The target was a DUF6514 family protein from Fournierella sp., possibly a single domain of it.

Target sequence: MTAAVNEAPKAKHTFQYLPLAQVTRARGSKKFYPTYGLQVIADGFELFRLNDVTMDMVMMVRMANMCNEGNLEPCHLYEVIDNFFGGE

Starting antibody Fv, numbered sequentially along each chain: VH: QVQLVQSGAEVKKPGSSVKVSCKASGYTLTRNYMHWVRQAPGQGLEWMGWINLNDGDTQYNEKFKGRVTITADKSTSTAYMELSSLRSEDTAVYYCAREFNGLRYWGQGTTVTVSS VL: DIQMTQSPSSLSASVGDRVTITCKASQNIGFNLAWYQQKPGKAPKSLISSGSLLHSGVPSRFSGSGSGTDFTLTISSLQPEDFATYFCQQNDDVTVTFGQGTKVEIK

The predicted pose of the binder on its target:
Amino acid sequence: MTAAVNEAPKAKHTFQYLPLAQVTRARGSKKFYPTYGLQVIADGFELFRLNDVTMDMVMMVRMANMCNEGNLEPCHLYEVIDNFFGGE
Amino acid sequence: QVQLVQSGAEVKKPGSSVKVSCKASGYTLTRNYMHWVRQAPGQGLEWMGWINLNDGDTQYNEKFKGRVTITADKSTSTAYMELSSLRSEDTAVYYCAREFNGLRYWGQGTTVTVSS
Amino acid sequence: DIQMTQSPSSLSASVGDRVTITCKASQNIGFNLAWYQQKPGKAPKSLISSGSLLHSGVPSRFSGSGSGTDFTLTISSLQPEDFATYFCQQNDDVTVTFGQGTKVEIK
Repeated sequence: MTAAVNEAPKAKHTFQYLPLAQVTRARGSKKFYPTYGLQVIADGFELFRLNDVTMDMVMMVRMANMCNEGNLEPCHLYEVIDNFFGGE
Repeated sequence: QVQLVQSGAEVKKPGSSVKVSCKASGYTLTRNYMHWVRQAPGQGLEWMGWINLNDGDTQYNEKFKGRVTITADKSTSTAYMELSSLRSEDTAVYYCAREFNGLRYWGQGTTVTVSS
Repeated sequence: DIQMTQSPSSLSASVGDRVTITCKASQNIGFNLAWYQQKPGKAPKSLISSGSLLHSGVPSRFSGSGSGTDFTLTISSLQPEDFATYFCQQNDDVTVTFGQGTKVEIK
């Protein structure tokens, strides 16, 4: 039997990153365009959504797959987005 | 990394115009909304309008309609805000901010002082 | 326009205190709410988007919660660098509106 004092609570949530195909508009414009957002789910419950992340479906799916495979913690999401879509 | 660098402080007389620039650097942005937000001394944040950098569409806060013009030059990655018919109440710090699910990137601010 | 009402307008707190700031939208805005921190003489700094998503480099003592109309910013253990003014902002409409701000002052 171990006495694991001060061990952080088990913080391993299951996170899911789901691409959202969207048709959105330029803030009240009558023009609509296809785009991709991202739905983030923690332990089966929706945590938040990002809208209009990219128009590049292939790259969105690749990023979401990487996030899911690594069980990415949402606090790192912006770093990952910047690496995929921000460019250098 | 994305940076927004604004033009320097301005002192203007009532009735004149001011044009503030905001240059984006760090990487090429494919499409974005650039916003202008001002803050009078001791006051909160006041949204002035946005421009869609991709197609040039604009939207303005009704309070400033007729006095504010927002433009952009894609070749230089620079947005502009021009405010005309200046009054002393227009004394404020003027910020540009780039949208990505909220106003994610902010310029350093440009102080505009309107006095006789 | 969507009205954003922050509470309180100001508060006094000590280092180590738990601070809670609320923001109420006049209509359902989903998750489309952001929080900003501003120190005197500085541009606003993005803290949280989409109601609860922390920006890079924001300390984990900051958290956001809520959806729909009622949103909360929490600082779990206030630090000296957290004395600032905080703004919420709706990102659901063609126009943008900010809350009036909450000044967090040292007690």

Nothing here was measured: every structure and every effect on binding was predicted by computation.

## Mutant 1: light 49 and 93

The light chain received methionine in place of Ser49 and phenylalanine in place of Asp93. The serine had hydrogen-bonded to target Tyr78, and the aspartate's backbone to target Arg27. The mutant was inferior to the starting design by the score and could not be placed reliably on the target. Either bulky side chain may have crowded a close polar contact.

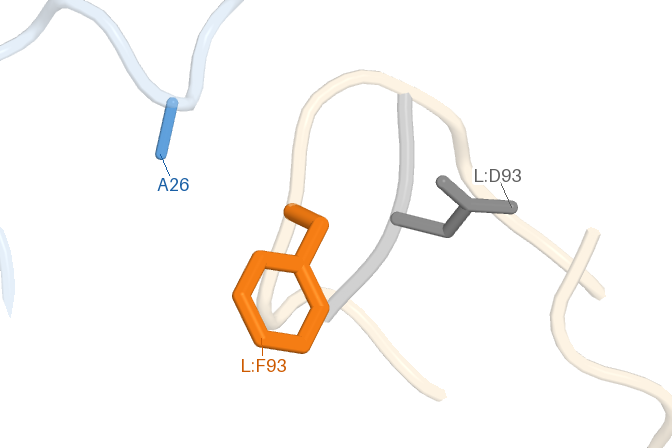
Phenylalanine in place of light Asp93, near target Ala26, with the old side chain gray, the new one orange and the target blue. The close-ups each come from a single predicted structure, whose polar contacts are dashed; a bond that most other predictions lack is treated as absent in the text.

## Mutant 2: heavy 57

Asparagine went in place of heavy Asp57, which had grazed target Ser29. A predicted loss followed. The asparagine only brushed target Arg27 and Gly28, so the contacts explained little, although a negative charge may have been useful near that basic loop.

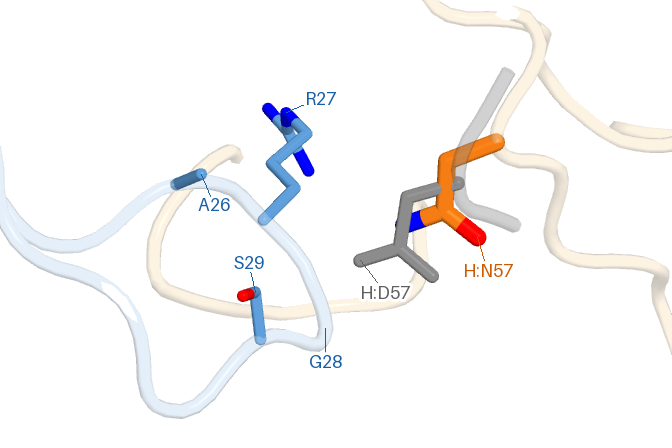
Asparagine in place of heavy Asp57, with target Ala26 through Ser29.

## Mutant 3: heavy 31 and light 94

This mutant carried histidine in place of heavy Arg31 and tyrosine in place of light Val94. The arginine had lain against target Tyr33 and Met55, hydrogen-bonded to Thr35 and formed a salt bridge with Asp52. The valine had rested on target Arg27 and Gly28.

The mutant was a better predicted binder and became the incumbent, the best design so far. Histidine hydrogen-bonded to target Asp52 and packed against it and Met55, while tyrosine covered the same residues as valine had. The salt bridge was evidently dispensable, but neither substitution could be credited alone.

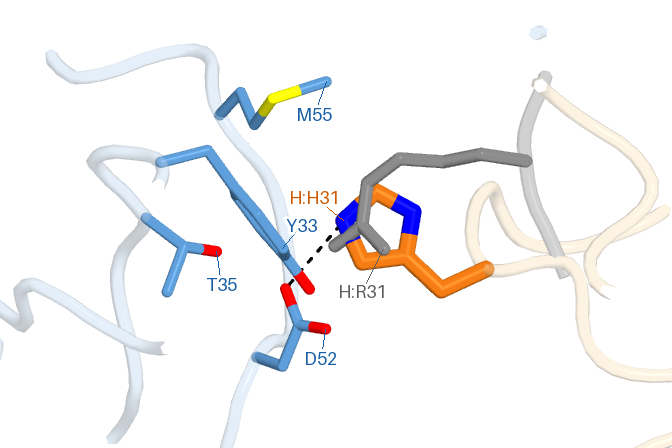
Histidine in place of heavy Arg31, with target Tyr33, Thr35, Asp52 and Met55, the old binder laid onto the new pose.

## Mutant 4: heavy 57 and 101

The heavy chain took isoleucine in place of Asp57, at the fringe near target Ser29, and glutamate in place of Asn101, which had touched target Leu50 and hydrogen-bonded to the Asn51 backbone. The predicted loss was large, and no dependable pose emerged. Glutamate lacks asparagine's amide donor and may have put a charge in an unsuitable site, though the isoleucine could have contributed.

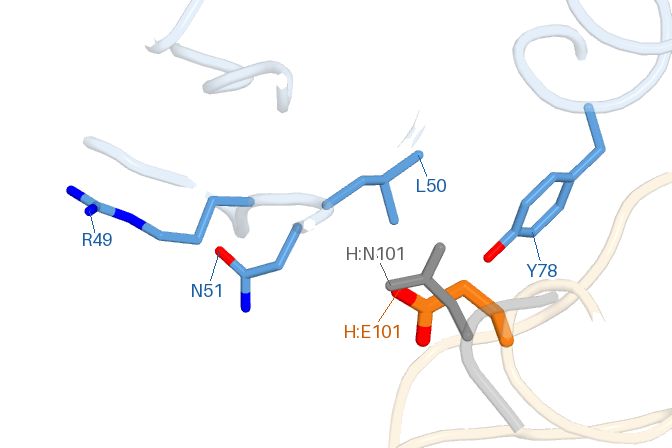
Glutamate in place of heavy Asn101, with target Arg49, Leu50, Asn51 and Tyr78.

## Mutant 5: heavy 30 and light 49

Alanine in place of heavy Thr30 accompanied phenylalanine in place of light Ser49. The old residues had hydrogen-bonded to the target's Val53 backbone and Tyr78, respectively. By the score the mutant was far inferior, and its position on the target was uncertain. Both hydroxyls were gone, and light 49 may again have lacked room for a large side chain.

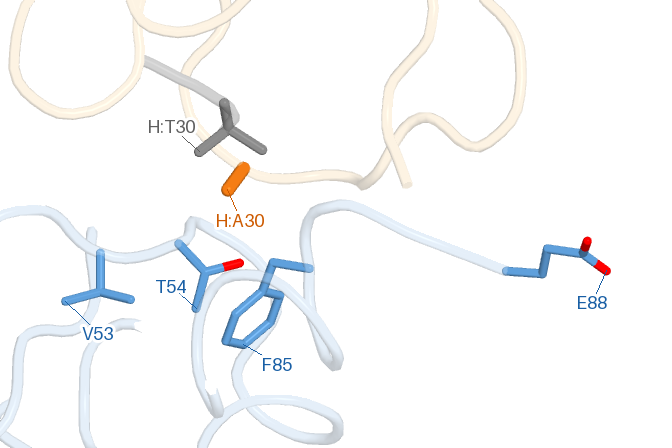
Alanine in place of heavy Thr30, with target Val53, Thr54, Phe85 and Glu88.

## Mutant 6: heavy 101 and light 52

Threonine stood in place of heavy Asn101, and valine in place of light Ser52. These had hydrogen-bonded to the backbone of target Asn51 and Leu47, respectively. This was a much poorer predicted binder, with no trustworthy pose. Threonine, like glutamate, may have been unable to reproduce the asparagine's bond, but valine's share was unknown.

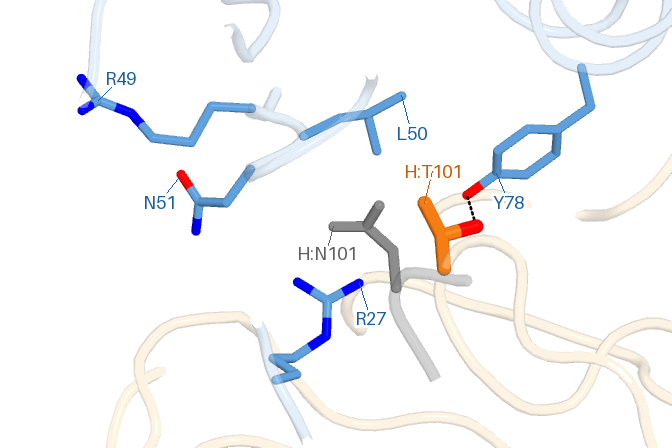
Threonine in place of heavy Asn101, with target Arg27, Arg49, Leu50, Asn51 and Tyr78.

## Mutant 7: light 55 and 96

The light chain had glutamine in place of His55, which had leaned on target Tyr78, and phenylalanine in place of Val96, which had scarcely reached target Arg27. The pair brought a predicted gain and passed into the incumbent.

Glutamine kept the Tyr78 contact, and phenylalanine packed against Arg27. Light Ser49 also settled against Tyr78, while heavy His31 left target Met55. An aromatic ring suits arginine's flat, charged end, a plausible source of the gain, though the substitutions were not tested separately.

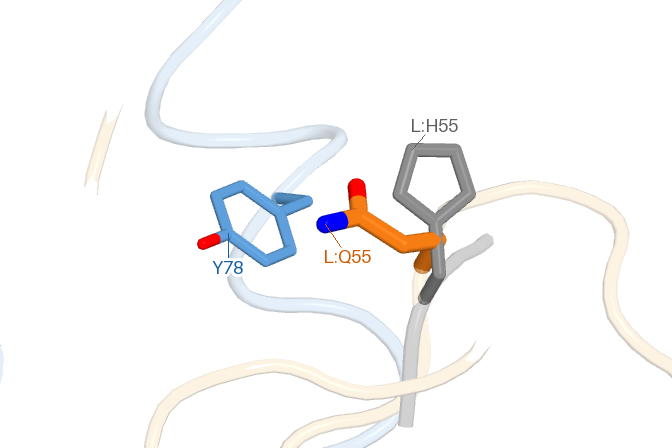
Glutamine in place of light His55, with target Tyr78.

## Mutant 8: light 50

Glutamate was put in place of light Ser50, which had sat against target Phe48 and hydrogen-bonded to the Arg49 backbone. This substitution alone caused a large predicted loss and left the pose unresolved. A long, charged side chain probably could not fit where serine had approached the target's strand so closely.

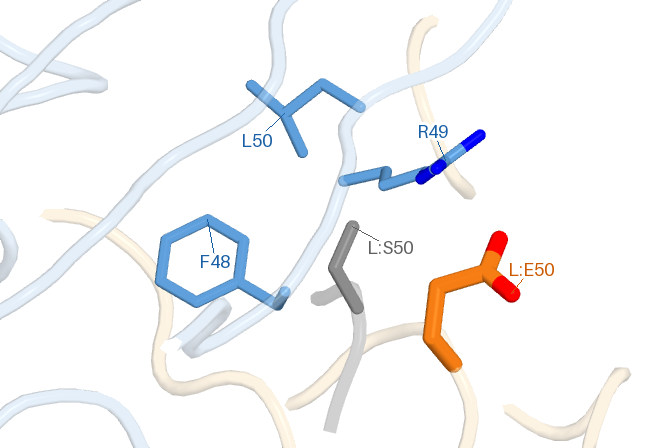
Glutamate in place of light Ser50, with target Phe48, Arg49 and Leu50.

## Mutant 9: light 52 and 56

Aspartate went in place of light Ser52, now just skimming target Leu47 and Phe48, and arginine in place of light Ser56, loosely beside target Tyr78, Glu79 and Asp82. The mutant proved far inferior by the score and had no reliable pose. The nearby acids might have suited arginine, but either new charge, or the added bulk, may have disturbed the fit.

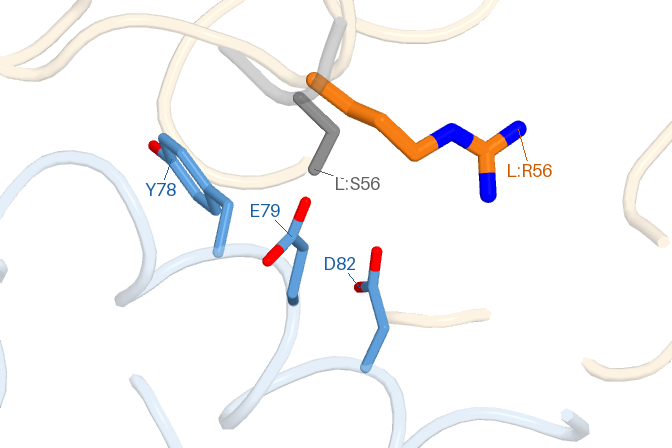
Arginine in place of light Ser56, with target Tyr78, Glu79 and Asp82, the mutant laid onto the earlier design's pose.

## Mutant 10: light 53 and 54

Tyrosines stood in place of light Leu53 and Leu54. The former had nestled among target Phe48, Leu50, Leu77 and Tyr78, and the latter had brushed Cys75 and Tyr78. Predicted binding fell sharply.

The pose shifted, leaving light Tyr53 only grazing Phe48, while light Tyr54 lay on Phe48 and Pro74. Heavy Asn101 traded its contacts with target Leu50 and Asn51 for a hydrogen bond to Tyr78, and heavy Tyr105 reached target Asp82. The hydrophobic pocket probably fitted leucine better than a ring.

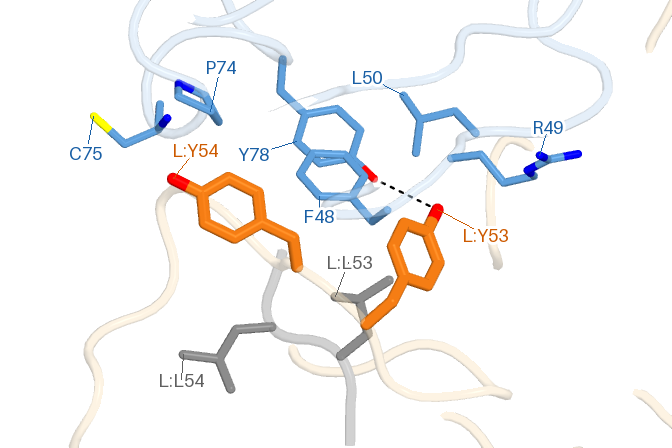
Tyrosines in place of light Leu53 and Leu54, with target Phe48, Leu50, Pro74 and Tyr78, the old binder laid onto the new pose.

## Mutant 11: heavy 27 and 55

Prolines went in place of heavy Tyr27, then in light contact with target Phe85 through Gly87, and heavy Asp55, which had grazed target Ser29. The result was a poorer predicted binder. Heavy Pro27 rested on target Gly86, and heavy Pro55 brushed target Tyr33. These contacts offered no clear explanation, though proline may have strained either loop.

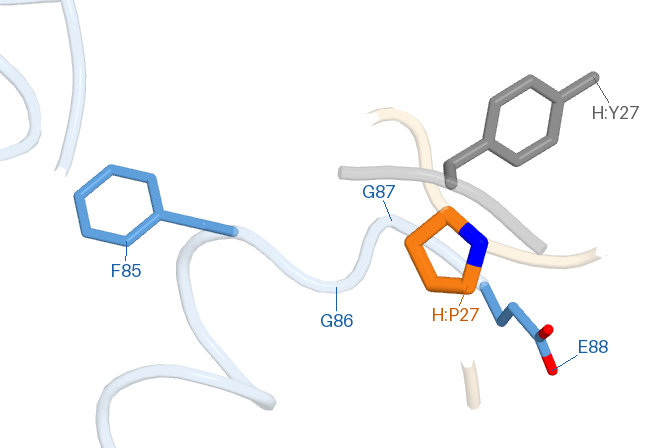
Proline in place of heavy Tyr27, with target Phe85 through Glu88.

## Mutant 12: heavy 50

Leucine was tried in place of heavy Trp50, which had packed against target Arg27. The mutant was superior by the score and became the incumbent.

Leucine kept that contact, heavy Glu99 packed against Arg27, and heavy Gln59 gained a hydrogen bond to the target's Gly28 backbone. Light Tyr94 lost its packing on Arg27, as did heavy His31 on target Asp52. The smaller side chain may have let the target's loop settle closer to the heavy chain.

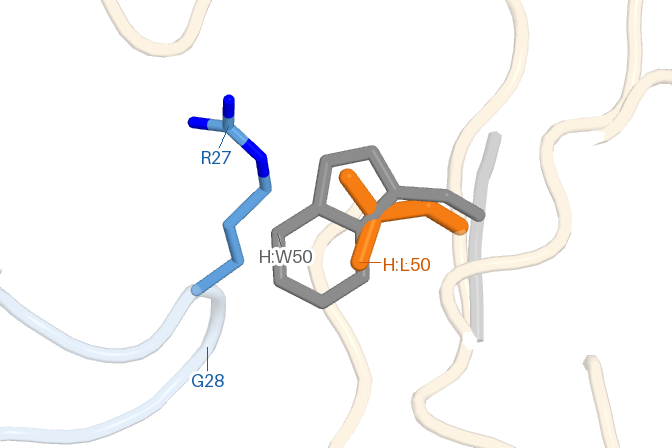
Leucine in place of heavy Trp50, with target Arg27 and Gly28.

## Mutant 13: light 52 and 94

The light chain took alanine in place of Ser52, still skimming target Leu47 and Phe48, and glutamate in place of Tyr94, which now had no steady contact. Predicted binding was essentially unchanged, and the incumbent stayed. Alanine made the same slight contacts, and glutamate formed a salt bridge with target Arg25. Light 52 seemed not to need its hydroxyl, and the new bridge may have been too exposed to add much.

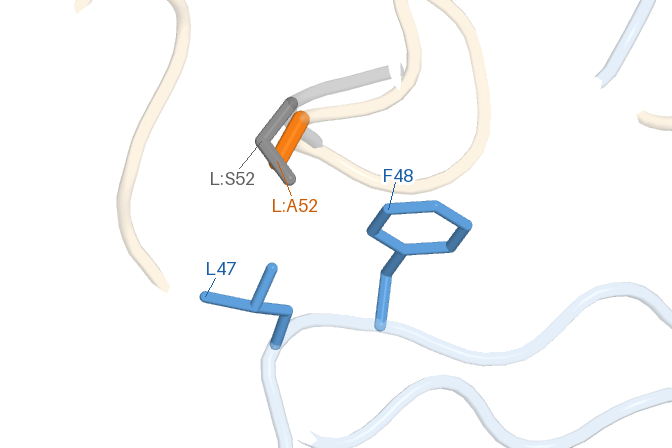
Alanine in place of light Ser52, with target Leu47 and Phe48.

## Mutant 14: light 53 and 56

Phenylalanine in place of light Leu53, in the hydrophobic pocket, came with alanine in place of light Ser56, which had brushed target Tyr78, Glu79 and Asp82. A large predicted loss resulted.

Phenylalanine kept all the leucine's partners, and alanine packed against Tyr78. Heavy His31, Gln59 and Phe100 gained packing, but heavy Tyr27 lost target Gly86 and Gly87, and heavy Leu29 lost target Phe85. The ring may have tilted the binder, although the loss of serine could also have mattered.

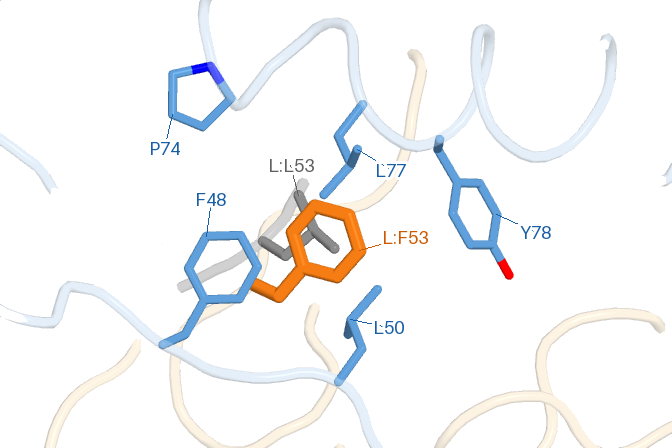
Phenylalanine in place of light Leu53, with target Phe48, Leu50, Pro74, Leu77 and Tyr78.

## Mutant 15: heavy 33 and 104

The heavy chain received glutamate in place of Tyr33 and phenylalanine in place of Arg104. The tyrosine had lain against target Arg27 and hydrogen-bonded to its backbone, while the arginine had rested on target Tyr78 and formed a salt bridge with Asp82. The mutant was a far poorer predicted binder and could not be placed with confidence. Losing either anchor might have sufficed.

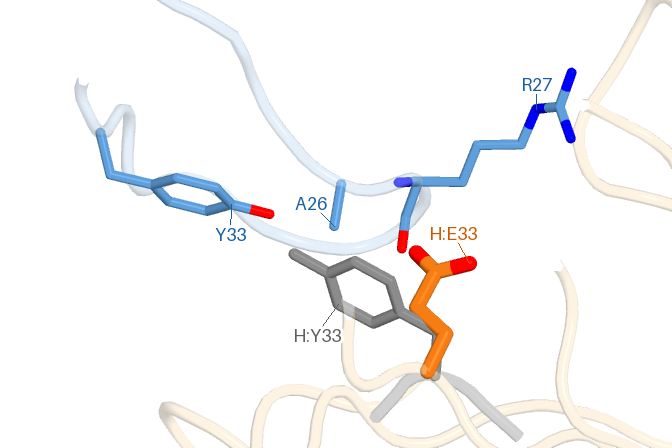
Glutamate in place of heavy Tyr33, with target Ala26, Arg27 and Tyr33.

## The final design

Mutant 12 was the best overall, far superior to the start by the score and with a confidently predicted interface. It carried heavy His31 and Leu50, and light Gln55, Tyr94 and Phe96.

Final sequence: VH: QVQLVQSGAEVKKPGSSVKVSCKASGYTLTHNYMHWVRQAPGQGLEWMGLINLNDGDTQYNEKFKGRVTITADKSTSTAYMELSSLRSEDTAVYYCAREFNGLRYWGQGTTVTVSS VL: DIQMTQSPSSLSASVGDRVTITCKASQNIGFNLAWYQQKPGKAPKSLISSGSLLQSGVPSRFSGSGSGTDFTLTISSLQPEDFATYFCQQNDDYTFTFGQGTKVEIK

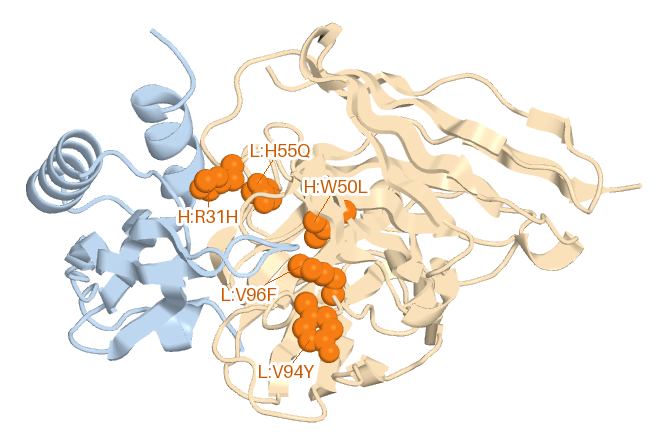
The final complex, with the target pale blue, the binder pale orange and side chains that differ from the start as orange spheres.

Around target Arg27, the predictions favored a charge partner at heavy Glu99, rings at heavy Tyr33 and light Phe96, and leucine rather than tryptophan at heavy 50. Along the target's strand from Glu46 to Asn51, they favored aromatic packing by light Phe31 and compact hydrogen-bonding side chains at light Asn32, light Ser50 and heavy Asn101. Around target Tyr78, they favored aliphatic light Leu53, small polar light Ser49, aromatic heavy Phe100 and a positive charge at heavy 104 facing target Asp82.

The clearest substitution to avoid was glutamate at light 50, and losing the charge of heavy Asp57 also carried a predicted cost. On evidence from paired substitutions only, the predictions also disfavored bulk at light 49, rings at light 53, replacement of heavy Asn101 and prolines at heavy 27 and 55.